User: Which surface of this Cyanophyceae response regulator does the nanobody cover?

Target: MSMQIPTQLSGVHVLLVEDEPDIAELLSFVLRDAGADVIEVPSASEALHHLTHYSPSIIVCNIRLPDMNGGELLKTIRFKQADISQQIPAIAVTSYSREYSWTEAIKAGFDRFLLKPIEPDQLVSEILSLVRC

Starting nanobody: QVQLQESGGGLVQAGGSLRLSCAASGQTFSSLTVGWFRQAPGKEREFVALINSGGDFTYYADSVQGRFTISRDNAETTVYLQMNSLKPEDTAVYYCAAIRSLAGLRPRGYDYWGQGTQVTVSS

The two are predicted to dock like this:
């Protein structure tokens, strides 16, 4: 007899790039509760370092980071992923700045954009939708 | 649950114009971002244009910039794609797609899809 476990994101590996510790902790808790493996990093340089040895299923990235713009980070990641069909899906998270954030994030190759404050159930459903494709 | 239906496709001479419509049914049209994509035979679906739920942000593929205009009418729950100065290269099946959040240029960013409408531009 098997037990039913809430594991919508079981087998999903999330790279969470978020410089606010309380937000990172909350989002990591939500994602891990949904069954994901989460690597949280507080900066773009830390994200790039992990990506040399780690291949996530999805990237969730704050647009504003202490060391560079999240869009510039994704452009750097995308440059290394020449085959567009194998590019890791990416969600941009932003507090504000519709003119700059949207145009630059679209050009950088983000698939979805979420406004802070993020609803936990929304983040889980957005990730599930993108990794199932 | 959202259902999308495209219309307005057809055969047109190069240099002509067509207006495509994407009628939405179901709930919450006013909260949808809507994009147009197209697929020529043997090619991948490619982005054409998008409009956000408020109608105040639009974005166009370089190949259609200046020729195509996306707009929305919330009272009629419809998004339009006005296609001017059509070229044979615009020949494709055109799909509208939608999502309740902000989305980018990739088909995988959209949850709801129409069935498509054929546009054929003859020389």
């Amino acid at each position: 007899m098997s037990m039913q476990i809430p594991t919508q994101l079981s087998g999903v590996h999330v790279l969470l790039v978020e410089d606010e510790p309380d937000i990172a902790e909350l989002l990591s808790f939500v994602l891990r509760d949904a069954g994901a493996d989460v690597i949280e990093v507080p900066s773009a340089s830390e994200a790039l370092h992990h990506l040399t040895h780690y291949s996530p299923s999805i990237i969730v990235c704050n647009i504003r980071l202490p060391d560079m713009n999240g869009g510039e980070l994704l452009k750097t990641i995308r440059f290394k992923q020449a085959d567009i069909s194998q590019q890791i899906p990416a969600i941009a998270v932003t507090s504000y700045s519709r003119e700059y954030s949207w145009t630059e994030a679209i050009k950088a190759g983000f698939d979805r954009f979420l406004l802070k404050p993020i609803e936990p159930d929304q983040l889980v459903s957005e990730i599930l939708s993108l990794v199932r494709c | 649950q959202v259902q999308l239906q495209e219309s307005g496709g057809g055969l047109v001479q190069a240099g002509g114009s067509l207006r495509l419509s994407c009628a939405a049914s179901g709930q919450t049209f006013s909260s949808l971002t809507v994009g147009w994509f197209r697929q020529a035979p043997g090619k991948e679906r490619e982005f054409v244009a998008l409009i956000n739920s408020g109608g105040d942000f639009t974005y166009y593929a370089d190949s259609v910039q200046g020729r195509f205009t996306i707009s929305r009418d919330n009272a009629e729950t419809t998004v339009y794609l006005q296609m001017n100065s059509l070229k044979p290269e615009d020949t494709a099946v055109y799909y509208c797609a939608a999502i309740r959040s902000l989305a980018g240029l990739r088909p995988r960013g959209y949850d709801y899809w129409g069935q498509g409408t054929q546009v054929t531009v003859s020389s």

Advisor: It covers a strand and the neighboring helices and loops. CDR2 rests on target Trp102 and Ile106, while CDR3 follows target Asp111, Arg112 and Phe113. Numbering is sequential along each chain, not by an antibody scheme. All structures and binding outcomes here are computed rather than measured.

User: What do the binder swaps Phe57Tyr + Ala103Phe do?

Advisor: Computed binding goes down sharply. Binder Phe57 originally lies against target Trp102 and Ile106, and Ala103 grazes target Ile106, Asp111 and Phe113. A ring may not fit at 103, but the mutant has no reliable pose to check.

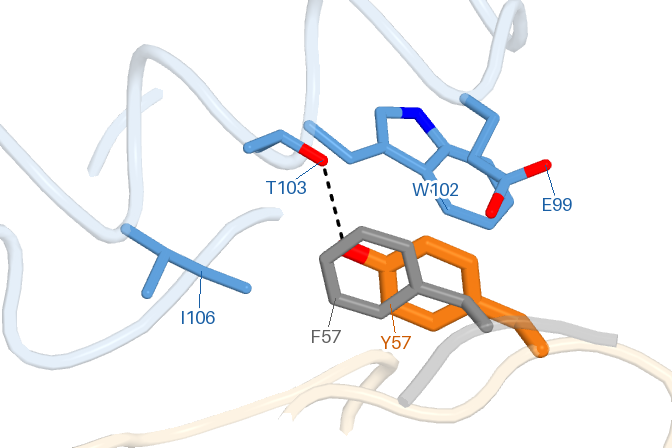
Phe57Tyr near target Trp102 and Ile106, with the old side chain gray, the new one orange and target residues blue. Throughout, dashed lines are the polar contacts of just the one model drawn; the discussion ignores those that don't recur across predictions.

User: And Leu102Phe + Leu105Ala?

Advisor: This pair is expected to enhance affinity greatly, and it becomes the parent sequence. Binder Phe102 keeps leucine's packing on target Trp102 and Phe113 and its backbone hydrogen bond with the latter, and also reaches target Leu115. Binder Ala105 mostly releases target Ile106, and binder Arg108 loses its salt bridge to target Asp111. The ring plausibly fills the hydrophobic patch better, though neither swap is tested alone.

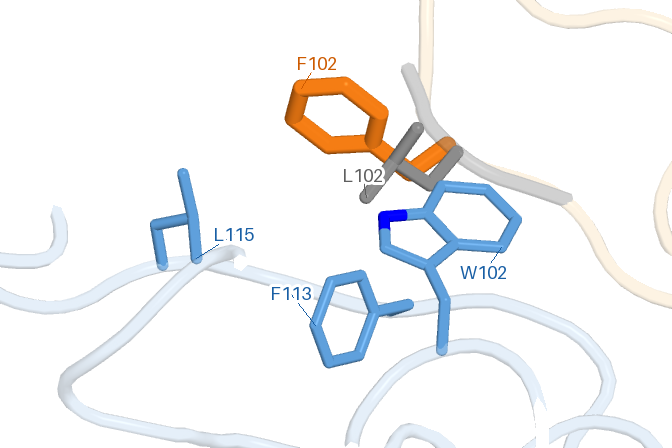
Leu102Phe beside target Trp102, Phe113 and Leu115.

User: What about Ser101Leu + Arg108His?

Advisor: The mutant is far less likely to bind, by the model, and cannot be placed with confidence. In the parent sequence, Ser101 hydrogen-bonds to target Glu126, while Arg108 touches target Pro89 and bonds to the backbone of target Leu130. Leucine lacks the hydroxyl, and histidine may lack the reach.

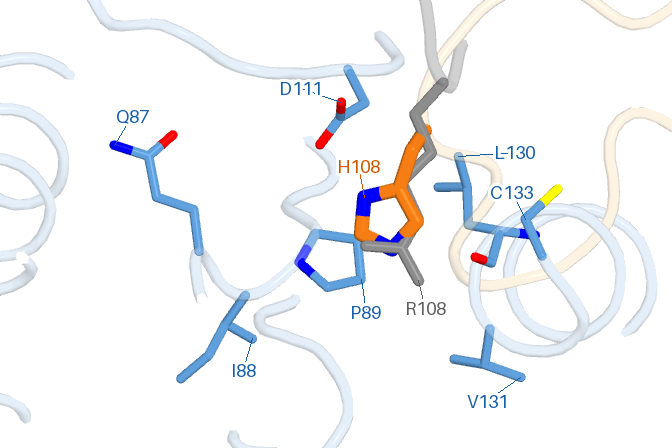
Arg108His laid onto the parent pose, near target Pro89 and Leu130.

User: How does Phe57Val + Arg108Pro fare?

Advisor: It is computed to be strongly unfavorable. No dependable complex emerges. Valine removes a ring lying on target Glu99, Trp102 and Ile106, while proline cannot supply arginine's bond to target Leu130 and may distort CDR3.

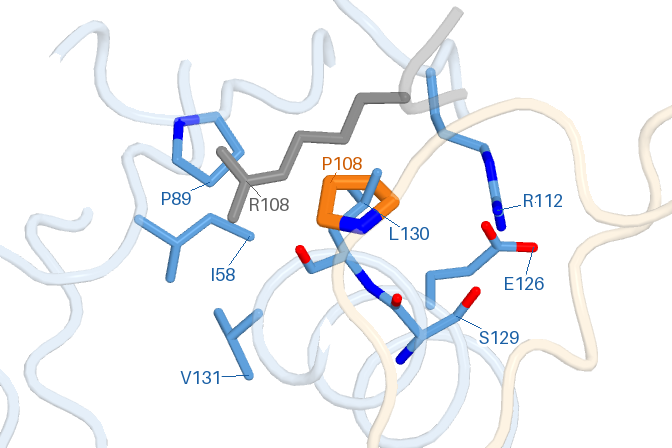
Arg108Pro overlaid on the parent pose, with target Pro89 and Leu130.

User: Phe57Leu + Gly104Ser?

Advisor: These swaps are expected to reduce affinity greatly, leaving the pose uncertain. Binder Gly104 normally bonds backbone to backbone with target Asp111. A side chain could hinder that close approach, although losing the binder's Phe57 ring may also matter.

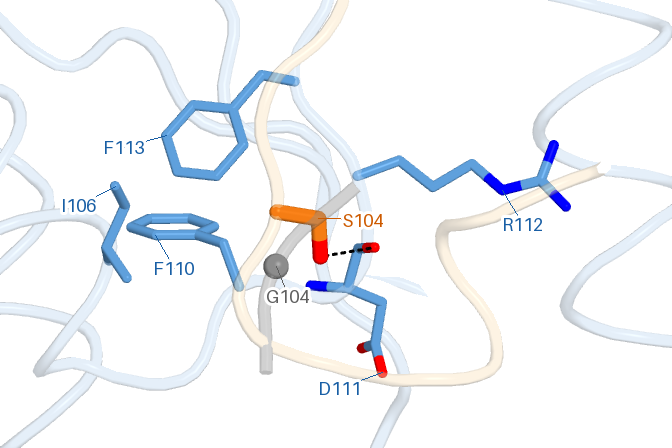
Gly104Ser near target Phe110, Asp111 and Arg112.

User: What happens with Gly104Glu + Arg106Lys?

Advisor: Computed binding goes far down, with no trustworthy placement. In the parent sequence, both positions engage target Asp111, Gly104 through the backbone and Arg106 through a salt bridge. Glutamate would bring bulk and negative charge near that acid, a likely mismatch.

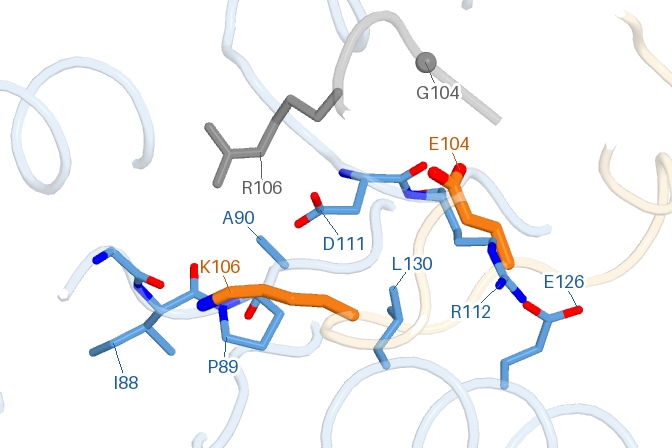
Gly104Glu + Arg106Lys laid onto the parent pose, near target Gln87 and Asp111.

User: And Ser101His + Arg106Lys?

Advisor: That mutant is less likely to bind, by the model. Binder His101 bonds to target Gln122 instead of Glu126. Binder Lys106 still bonds to target Gln87, but loses the salt bridge to target Asp111 and the bond to the backbone of target Gly109. Keeping the charge does not preserve arginine's contacts here.

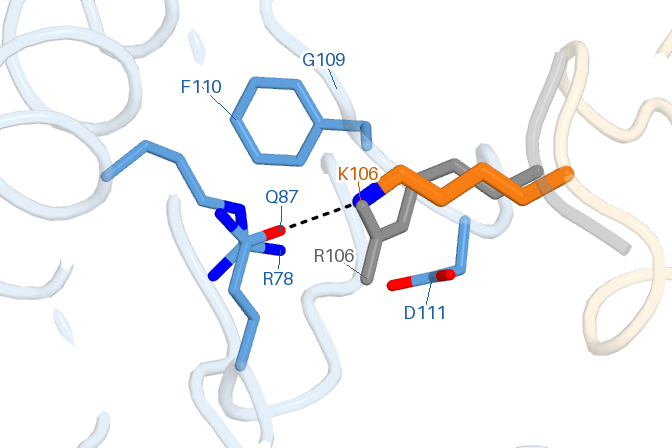
Arg106Lys among target Arg78, Gln87, Gly109 and Asp111.

User: What does Phe102Thr + Arg106Glu give?

Advisor: Computed binding is about unchanged, so the parent sequence stays. Binder Thr102 holds target Trp102 and Phe113 but loses Leu115, and binder Glu106 only brushes the surface. The binder also loses its Gly104 backbone bond and its salt bridge to target Arg112. Its Arg108 regains a salt bridge with target Asp111, perhaps compensating in part.

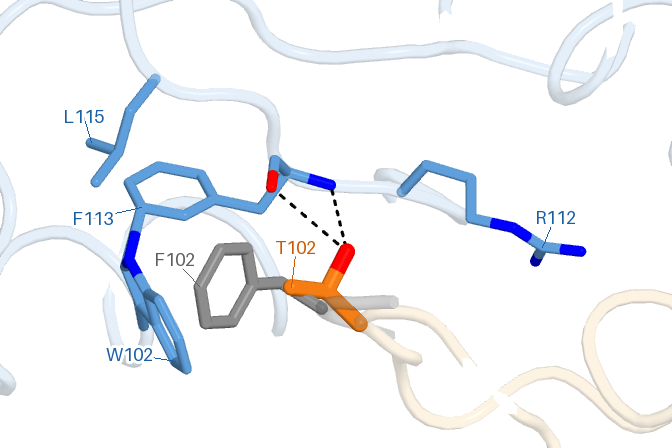
Phe102Thr beside target Trp102, Phe113 and Leu115.

User: How about Phe102Asn + Pro107Glu?

Advisor: The pair is computed to be highly unfavorable, and no convincing pose appears. Asparagine is probably too polar for target Trp102, Phe113 and Leu115. Binder Pro107 has no consistent target contact, but may shape the loop.

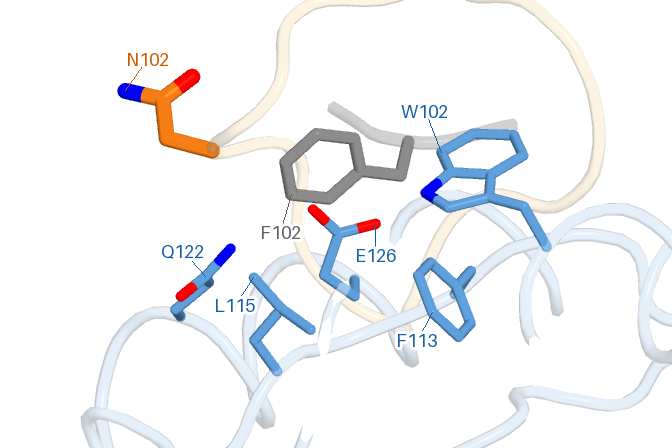
Phe102Asn overlaid on the parent pose, with target Trp102, Phe113 and Leu115.

User: Phe57Leu + Phe102Asn?

Advisor: By the model, this mutant is much less likely to bind. Its position is unresolved, but both replaced rings normally lean on target Trp102, so that hydrophobic contact may weaken in two places.

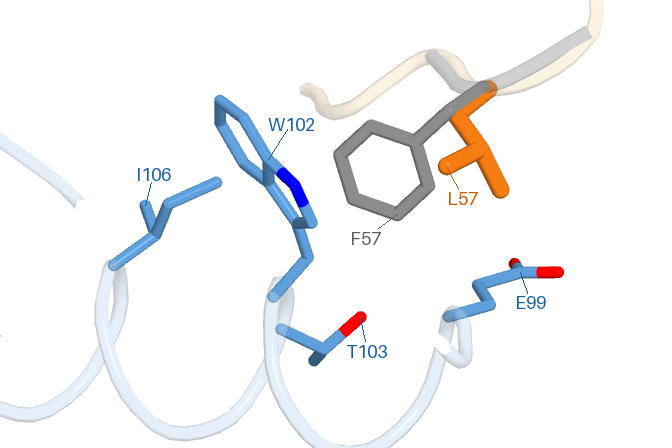
Phe57Leu laid onto the parent pose, near target Glu99, Trp102 and Ile106.

User: What comes of Phe102Tyr + Arg106Asp?

Advisor: Computed binding goes down steeply, without a reliable complex. Tyrosine adds a hydroxyl at the hydrophobic patch, and aspartate replaces the salt-bridge partner of target Asp111. Charge reversal alone seems an insufficient explanation, since the Glu106 mutant holds level.

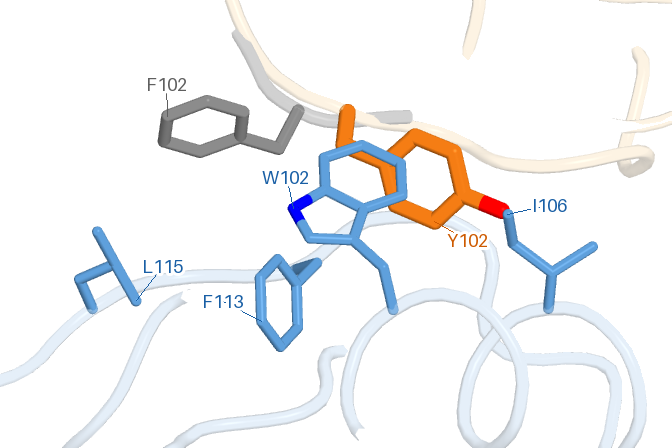
Phe102Tyr overlaid on the parent pose, with target Trp102, Phe113 and Leu115.

User: And Phe57Val + Arg106Ser?

Advisor: Expected affinity is roughly the same, and the parent sequence is kept. Binder Val57 retains only target Trp102, while binder Leu50 picks up target Ile106. Binder Ser106 hydrogen-bonds to target Asp111, which binder Arg108 now touches too. Valine's tolerance here suggests that proline is the larger problem in Phe57Val + Arg108Pro.

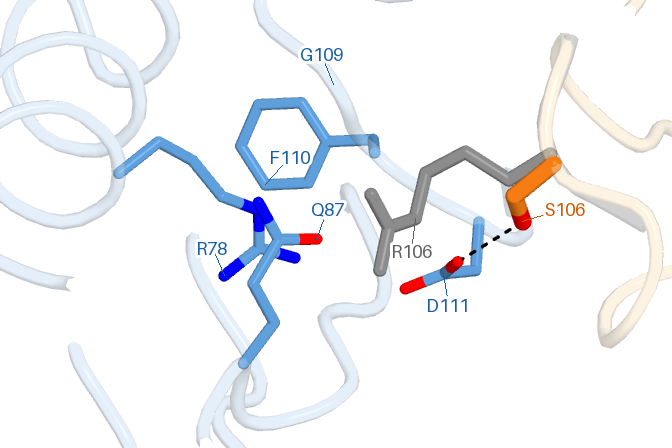
Arg106Ser among target Arg78, Gln87 and Asp111.

User: What about Leu50Trp + Tyr59Ile?

Advisor: It is expected to reduce affinity substantially. Binder Trp50 presses on target Ile106, which leucine only skims, and Ile59 keeps tyrosine's contacts with target Thr103, Ile106 and Lys107. However, the pose shifts: binder Phe57 loses target Glu99 and Ile106, and binder Arg106 loses its bond to target Gly109. Tryptophan's bulk may be displacing the nanobody.

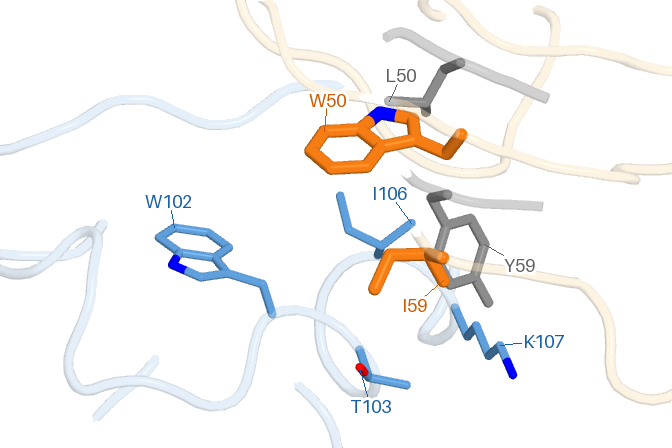
Leu50Trp + Tyr59Ile near target Thr103, Ile106 and Lys107.

User: How does Ile99Ala + Gly109Ala do?

Advisor: Computed binding goes up, making this the new parent sequence. Binder Ala99 largely gives up isoleucine's packing on target Arg112, which gains a hydrogen bond from binder Ser101. Binder Ala109 keeps its backbone bond to that arginine and adds packing on target Asp111. Hydrogen bonds to target Gln87 and Ser129 disappear, but a closer fit along the strand may outweigh them.

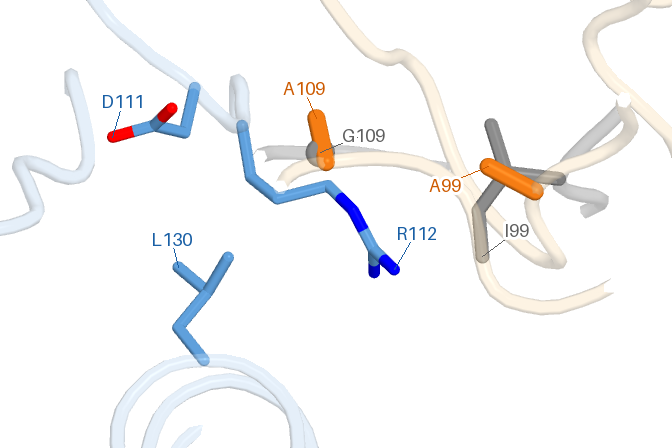
Ile99Ala + Gly109Ala beside target Asp111, Arg112 and Leu130.

User: Tyr59Ala + Phe102Tyr?

Advisor: Together they are computed to be very unfavorable. Binder Ala59 loses target Thr103 and Lys107 and scarcely reaches Ile106. Binder Tyr102 keeps phenylalanine's contacts and adds target Leu115. Binder Asp62 gains a salt bridge to target Lys107, and Arg108 replaces Arg106 as the partner of target Asp111. Lost helix packing is a plausible cause, though the added hydroxyl may also cost something.

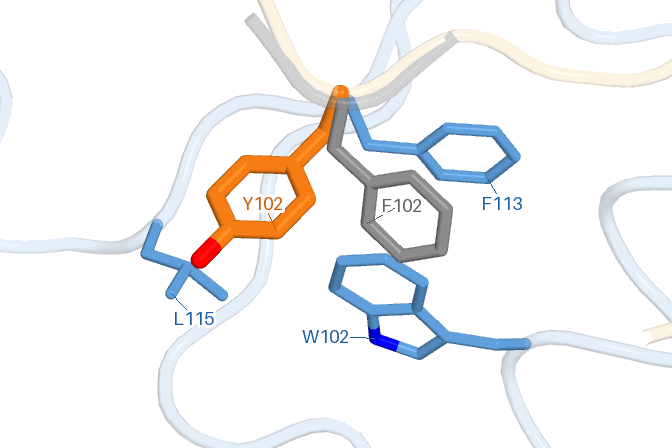
Phe102Tyr beside target Trp102, Phe113 and Leu115.

User: What do Ser101Val + Gly104Val do?

Advisor: They make binding far less likely, by the model, with no settled pose. Valine cannot reproduce the hydroxyl of binder Ser101, a residue bonded to target Arg112 and Glu126. At 104, its branching may obstruct the backbone bond to target Asp111.

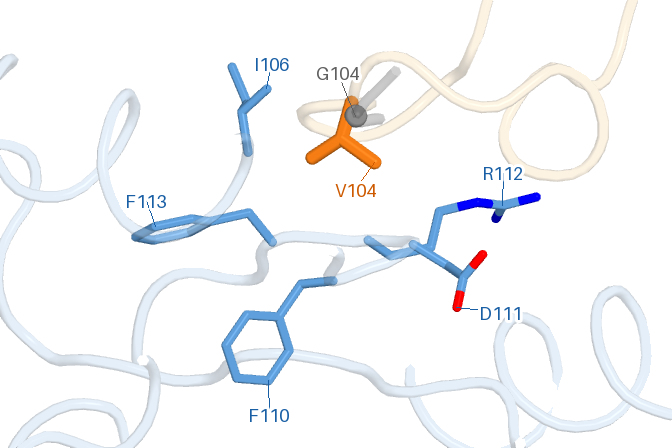
Gly104Val near target Ile106, Asp111 and Phe113.

User: And Tyr59His + Asp111His?

Advisor: Computed binding goes down. Binder His59 keeps target Ile106 and Lys107 but loses Thr103. Binder His111 trades the salt bridge with target Arg112 for a hydrogen bond, and adds contacts with target Ser129 and Cys133. These apparently do not repay the lost charge pairing and packing.

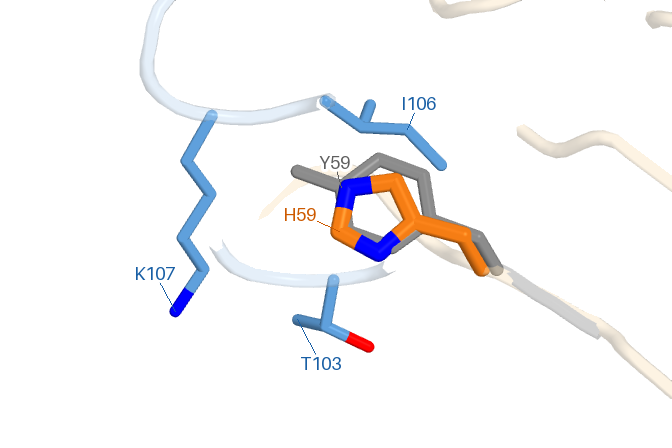
Tyr59His beside target Thr103, Ile106 and Lys107.

User: Which design comes out best overall?

Advisor: The one carrying Ile99Ala + Leu102Phe + Leu105Ala + Gly109Ala. It is predicted to bind far better than the start, with a confidently modelled interface.

Final nanobody: QVQLQESGGGLVQAGGSLRLSCAASGQTFSSLTVGWFRQAPGKEREFVALINSGGDFTYYADSVQGRFTISRDNAETTVYLQMNSLKPEDTAVYYCAAARSFAGARPRAYDYWGQGTQVTVSS

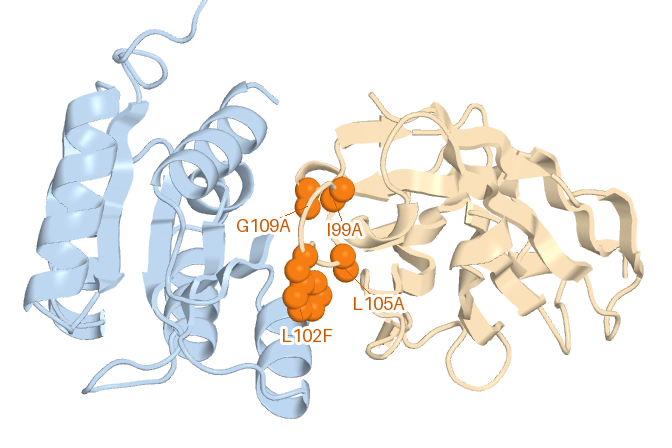
The whole final complex, with the target pale blue, the binder pale orange and side chains that differ from the start as orange spheres.

User: What does this target want from a binder?

Advisor: The predictions favor hydrophobic packing beside a close polar fit along the strand, though paired swaps make each preference an inference. Binder Phe102 suits target Trp102 and Phe113, while binder Phe57 and Tyr59 cover the helix around target Ile106. Along the strand, they favor a small hydrogen-bonding Ser101, a side-chain-free Gly104, alanines at 99 and 109, and an acidic binder Asp111 facing target Arg112. Binder Arg108 supplies a long reach to target Pro89 and Leu130.

Binder positions 57, 102 and 106 accept smaller residues in certain combinations, without gain. The predictions argue against any side chain at 104, asparagine or tyrosine at 102, tryptophan at 50 with isoleucine at 59, and giving up Tyr59, Ser101 or Arg108.